Researcher: The target is a glycosyltransferase from Lactiplantibacillus, or possibly one domain of it: MKTIKILMINTIPFNRNGMSMMMMNYYTHFDHKVVQCDFIVNKYIEDDYKNEIVDQGGKVYIFPSRNSHPLRYIKWLSKIMIRNQYDIVYIHGNSATMSAELYAAHKCGITTIVHAHNVKTEHPVLHELLYPYFAKHYDYAFAAGTEAGEWLFRKRQFLVIKNGIDSSDFEFSQSEGTKIRESLGIPEEAKVLIQVGSFTEQKNYPFTMRLIKKLKDSHKVVHLIAVGVGPLLESMKEYCEQNGIQRYVHFVGSQSETGSYYSAADQFIFPSLYESFGIVAAEAQANGLPCLVSEKVPRAIDITGNIKFESLDINDWMEVILNQNFRRSKYTLKQTEQLFALKGLSIGSDALGMQDVFKAIMEGKDIYK

The starting design is a 68-residue minibinder: MEDEDEDDFEEIEDEDEEDLEKFDEEDFDDELEILIDFAKEVAKDFGLDDDEFFFFYIIFLALLTGIF

In silico complex, binder last:
């Protein structure tokens, strides 16, 4: 069987965000004798991601100015596509601005996949202008969830791509959790919440900070471990200082290994304004954490049953958090893996399925069933 | 899409990809050819005459370069 050569294109910076993490999750679970991937990176890639790609035989091409020099980007892409003769160009993005990548691939005669990750764009005028071209020039459509697919592809067909995890990566470790609490100076008896995600409006950290403030003002102090970076990080730090909660909120930055941080917490919180799936909530459940999530998070994220969907009202969230009946799940590692596999959220199984989809694409078969 | 300016161009390559992106006058001519062709492809479904296409081309260039 001939190895399928794929050019994977990330249209945003390749840091610890949902899109990039999904790309790496699949890549590290592909059989590289069956599927070989090179990567186009917009602006920046985390060193450990780059090293892992290169260590597995992939090439990494970085273009620092896609948004400011899109014509130069298109020319550069075309040179790479001509040089390396890919079977598939697989583009991850949020809007019809992927027409730039589609143009390059189309001129090179390469089959394309577009993967929708979000339900909005920051470029609505350009998106609408490019949409007729976009809709006519992709060959196959994937989506991270039904809502993202409906938003980008409208009435056209798309395949929803699950983003499974290796649940053993998130197994609870009391010793690792204790080490994290000690390093952060968190008292042994403290109730600890964790939120994991980019510091963006979507992840709604302002809601979280107001929640911690109200808990403190009510003399019901809890600690927060906040894992991530992003545009709102500095303003959230300033909010904490101005409101006297800086000693209870622990900003730990981006972490390549999050399992120990989950193990340090008592409850996972996820007040997102919208999500296509919410992979970090699956990670928290694999760790056994009781989860409190926004009603805007898709119900499909419920794997263990130890999850509560709540409206974005701070008083309702305070009520749930102060209820001491929430306890960590007692599933074994094997039971956890079975729950994930039953939901189709085992990445090993998902990666094999995607390899079969790539094979079907190379054979010109219908992939939408 | 961030409206950030041109970064210091950092060329990060593995050993098999030693070619550098070169920015000369031939590259500018190639970029102009791409712009015109891409604008025509995007405009195909709008049914524009030559005058309407010229106006579309100016708007398309402005949107693509972030002038608006």

Where does it sit?

Modeller: All structures and outcomes here are computed, not measured, with each effect judged by comparing predicted interfaces. The binder's second helix lies across a mostly helical patch of the target. Binder I34, L35, F38 and V42 cover a greasy surface that includes target L71, I74, Y103, L130 and Y133. Around them, acidic binder residues pair with target R72, K75, K107 and K136. The third helix adds hydrophobic contacts near target P70 and L129.

Researcher: What happens with E21D/D30E/F38L?

Modeller: That design is a poorer predicted binder than the start. Binder F38, in the second helix, nestles among target I74, S99, A100, Y103 and Y133, and a smaller leucine may underfill that pocket. D30 pairs with target K75, while E21, in the first helix, has no lasting contact. The variant has no reliable pose, so its contacts are unknown and the blame cannot be divided.

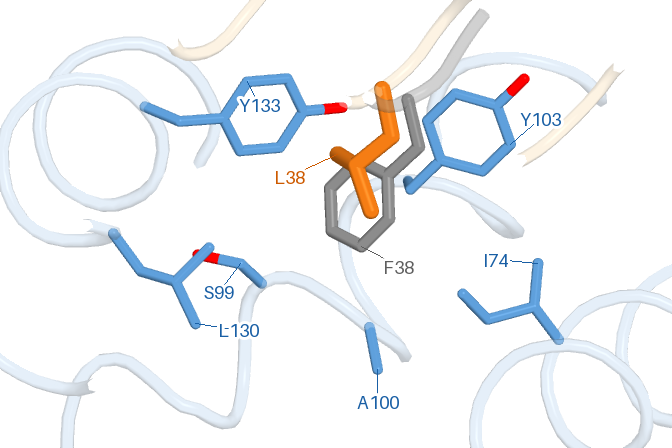
F38L is shown with target I74, S99, A100, Y103, L130 and Y133, with the old side chain gray, the new one orange and the target's residues blue. Throughout, dashed lines are the polar contacts of just the one model drawn; the text goes by what most predictions agree on, which may be fewer bonds.

Researcher: And F9I/E41N?

Modeller: Again a poorer predicted binder, with no dependable placement. Binder F9, in the opening loop, only grazes target P64. E41, in the second helix, rests against target Y133, and the shorter, neutral asparagine may not reach as well. Either edit could be responsible.

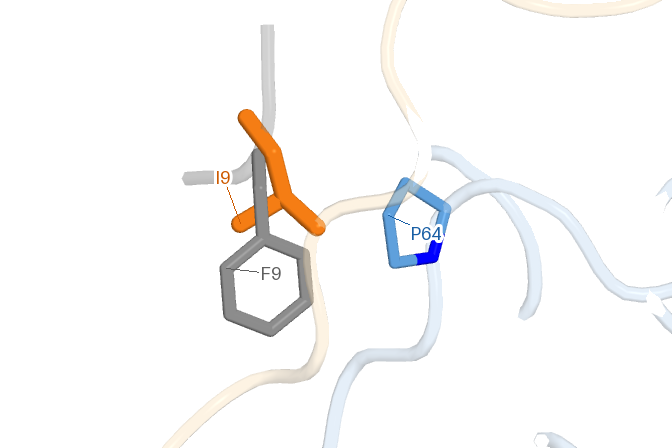
F9I is shown beside target P64.

Researcher: How does M1L/E41Y/V42I fare?

Modeller: It is a far poorer predicted binder. Binder M1 just brushes target E122 and H123, but E41 and V42 both lie against target Y133, with V42 also touching L130. Two bulkier side chains there might crowd the helix away, though no trustworthy pose emerges to check that.

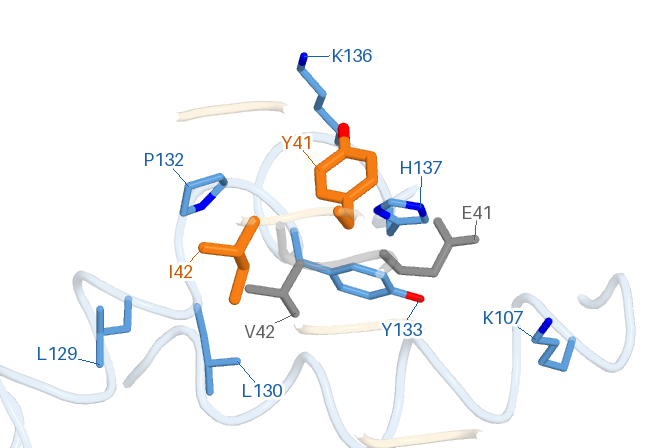
E41Y and V42I are shown with target K107, L129, L130, P132, Y133, K136 and H137.

Researcher: What about D14A/V42I?

Modeller: This pair also makes a poorer predicted binder, and its placement is uncertain. Binder D14 is a loop residue without a stable contact, so suspicion falls on V42I, whose extra carbon may fit badly against target L130 and Y133. That is an inference, since V42I does not appear alone.

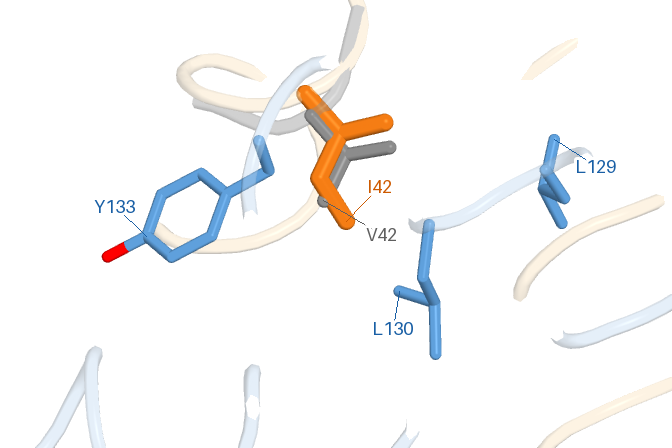
V42I is shown with target L129, L130 and Y133.

Researcher: What does D14E/L35E/F38M do?

Modeller: The result is a far poorer predicted binder, lacking a credible pose. Binder L35, in the second helix, lies against target L71, and glutamate would bring a charge to that greasy contact. Methionine at 38 stays hydrophobic but gives up the flat ring that fills the pocket. Both are plausible costs, while D14 has no regular contact to lose.

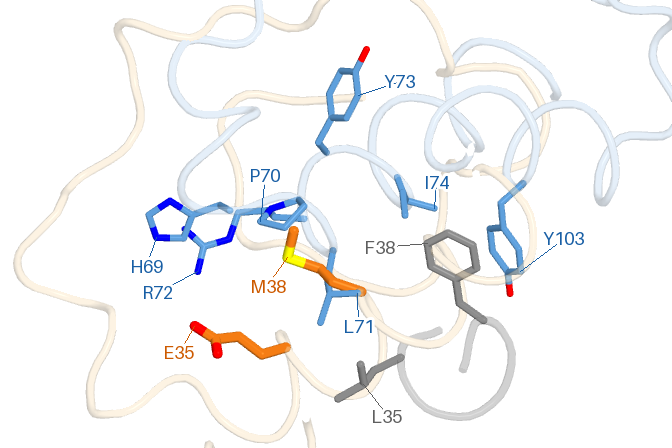
F38M and L35E, laid onto the earlier design's pose, are shown near target P70, L71, R72, I74 and Y103.

Researcher: And F9L/E17V/F60S?

Modeller: That is a poorer predicted binder too. Binder F60, in the third helix, presses against target L130, and a small polar serine would probably leave that leucine less covered. F9 is marginal to the interface, and E17, in the first helix, has no steady partner. The variant cannot be placed reliably, so this reading is tentative.

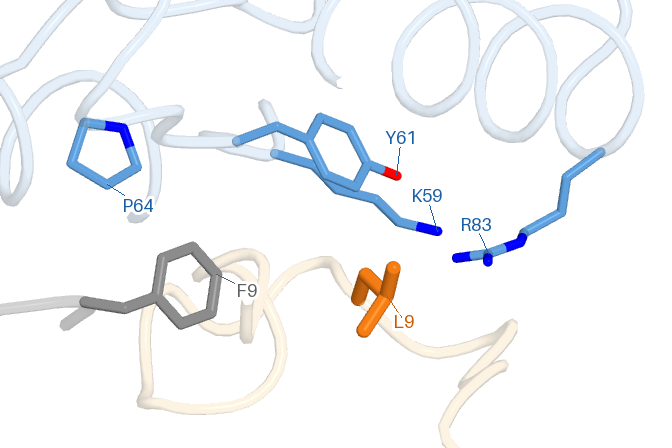
F9L, laid onto the earlier design's pose, is shown with target K59, Y61, P64 and R83.

Researcher: Where does E2N/D37L/D45E come out?

Modeller: It comes out a far poorer predicted binder, with no well-defined pose. Binder D37, in the second helix, hydrogen-bonds to target Y103 and forms a salt bridge with K107, and leucine can do neither. D45 pairs with target K136 beside P132, and glutamate keeps the charge but lengthens the side chain. E2 has no consistent contact. I suspect D37L most, though nothing isolates it.

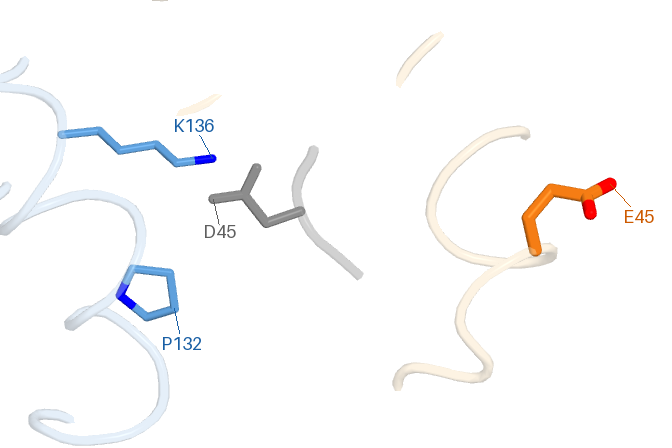
D45E, laid onto the earlier design's pose, is shown with target P132 and K136.

Researcher: What about F23V/E26L/D30E?

Modeller: It is about as good a predicted binder as the start, which remains the current lead. The pose shifts. Binder loop residue 23 trades target R72 for F63, and binder I67 picks up target H123 and L126. Position 26, in the second helix, stays out of contact. E30 keeps the salt bridge to target K75, so either acid seems workable there, making D30E a less likely cause of the earlier setback.

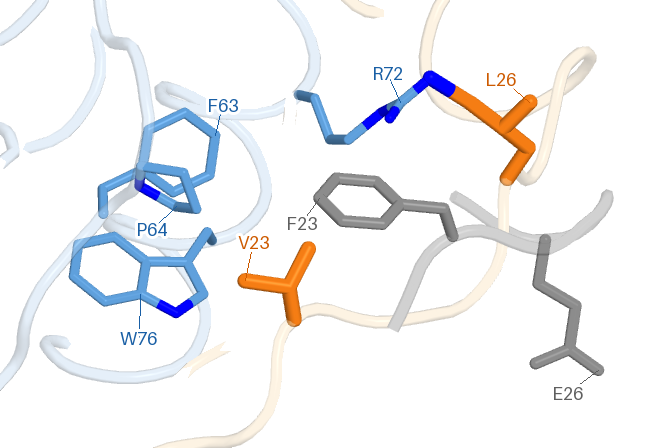
F23V and E26L are shown with target F63, P64, R72 and W76, with the old binder laid onto the new pose.

Researcher: And E21K/F23Y/F38L?

Modeller: Those edits give a poorer predicted binder that does not settle into a clear pose. E21K reverses a charge with no steady target partner, and F23Y adds a hydroxyl to the ring lying on target R72. F38L recurs with different companions, which strengthens the suspicion that the pocket prefers phenylalanine.

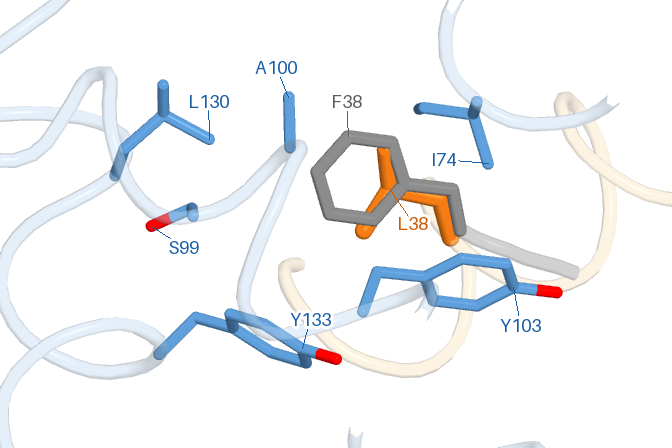
F38L is shown among target I74, S99, A100, Y103, L130 and Y133.

Researcher: How does D27Q/F46R/L63A do?

Modeller: It is a better predicted binder and becomes the current lead. In the second helix, binder R46 keeps phenylalanine's contacts with target L129 and P132 and adds hydrogen bonds to the backbone of E128 and L129. Arginine suits such a spot because its long stem can pack while its tip donates to exposed carbonyls. Q27 replaces a salt bridge to target K75 with a hydrogen bond and leans on R72. In the third helix, A63 gives up target V125 and only skims L126 and L129.

The pose also moves. Binder F9, D19 and L20 gain contacts with target R83, R72 and F63 respectively, while binder F23 loses its contact with R72 and E31 its salt bridge there. R46 is an attractive explanation, but the credit belongs to the set.

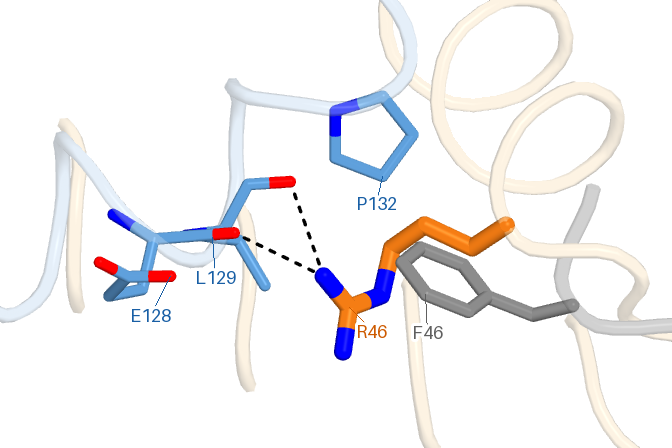
F46R is shown with target E128, L129 and P132.

Researcher: What happens on adding E4P/D5L/D45A?

Modeller: This gives a better predicted binder again, and it takes over as the current lead. Binder loop positions 4 and 5 have no stable contact before or after. A45 loses aspartate's salt bridge to target K136 and hydrogen bond to H137, but still lies against P132 and Y133, and its backbone now hydrogen-bonds to K136. Elsewhere, binder E15 makes a backbone-to-backbone hydrogen bond with target I62. The salt bridge appears dispensable, perhaps because alanine favors a helix and fits closely, though the loop edits may contribute.

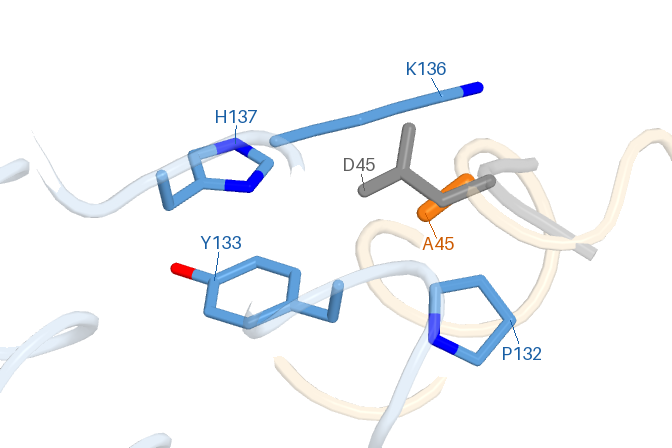
D45A is shown with target P132, Y133, K136 and H137.

Researcher: And E2S/L61R?

Modeller: The design is a better predicted binder and is now the current lead. Neither binder position, 2 in the opening loop or 61 in the third helix, holds a contact before or after. The pose shifts so that target L130 meets binder F38 instead of V42, and binder I12 leaves target K79. The contacts do not clearly explain the gain.

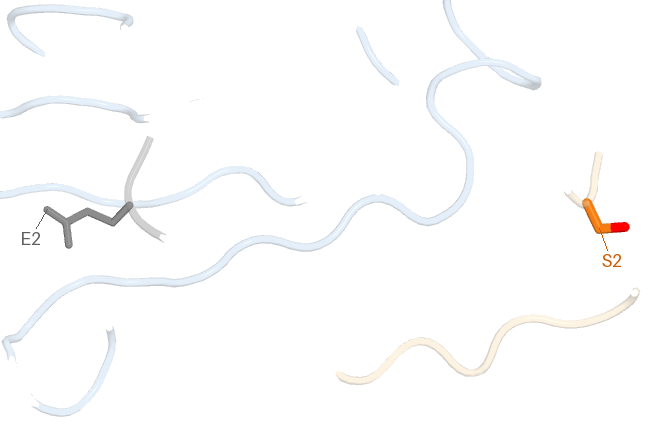
E2S is shown with the old binder laid onto the new pose and no target residue close enough to draw.

Researcher: What does E6D/D29E/I58E change?

Modeller: It is an essentially unchanged predicted binder, so the current lead stays. These binder positions lie in the opening loop, second helix and third helix respectively, and none engages the target steadily in either design. That may be why the edits are tolerated, although the pose moves.

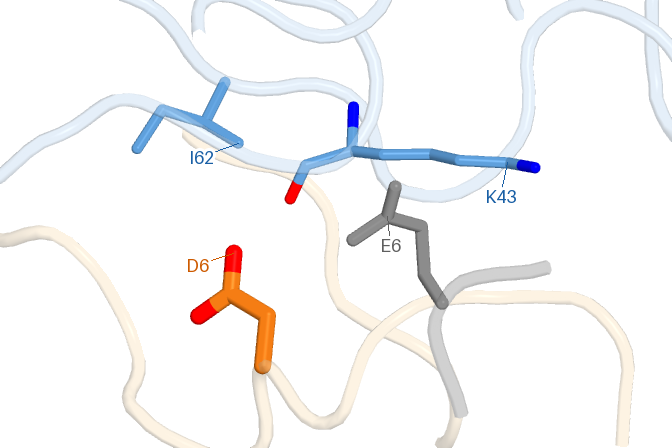
E6D is shown with target K43 and I62, with the old binder laid onto the new pose.

Researcher: And F9I/D30Q/E41N?

Modeller: That is a far poorer predicted binder than the current lead, with no convincing pose. In the lead, binder D30 forms a salt bridge with target K75, and E41 forms one with K107 while resting on Y133. Neutral amides cannot keep those charge pairs, which plausibly explains the drop. F9 has no steady contact here, but F9I accompanies E41N both times, so their effects stay entangled.

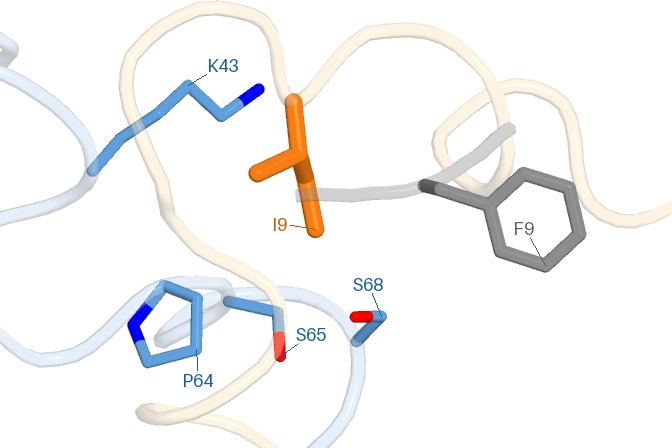
F9I, laid onto the earlier design's pose, is shown with target K43, P64, S65 and S68.

Researcher: Which design is best overall?

Modeller: The one carrying E2S/E4P/D5L/D27Q/D45A/F46R/L61R/L63A. It is a far better predicted binder than the start, and its interface is modelled with confidence: MSDPLEDDFEEIEDEDEEDLEKFDEEQFDDELEILIDFAKEVAKARGLDDDEFFFFYIIFRAALTGIF

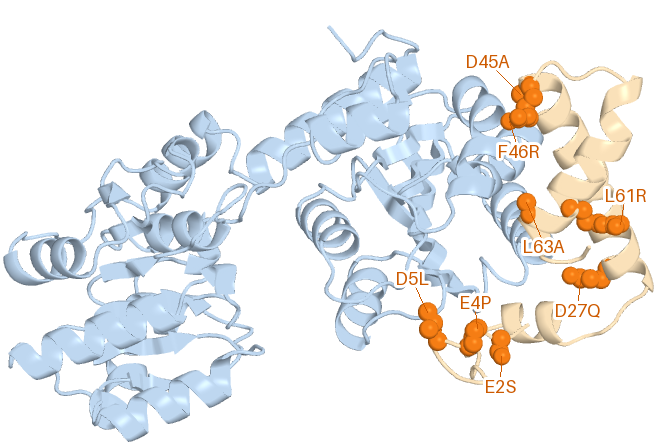
The final complex shows the target in pale blue and the binder in pale orange, with side chains that differ from the start as orange spheres.

Researcher: So what does this target want from a binder?

Modeller: The predictions favor a helix with a hydrophobic center: binder I34 against target I74 and Y103, L35 against L71, phenylalanine at 38 in the pocket by Y103 and Y133, and a compact valine at 42. Binder F56 and F60 cover target L129, L64 covers P70 and L71, and L20 lies on F63, P64 and R72.

Around that center, they favor acids at binder 30, 31, 37 and 41, facing target K75, R72 and K107. At the helix's end, the best design has a small alanine at 45 and an arginine at 46 that reaches the target's backbone.

The predictions argue against replacing the ring at 38, adding bulk at 41 and 42, putting polar residues at 35 or 60, and neutralizing 30, 37 or 41. All these edits come in combinations, so each preference remains an inference.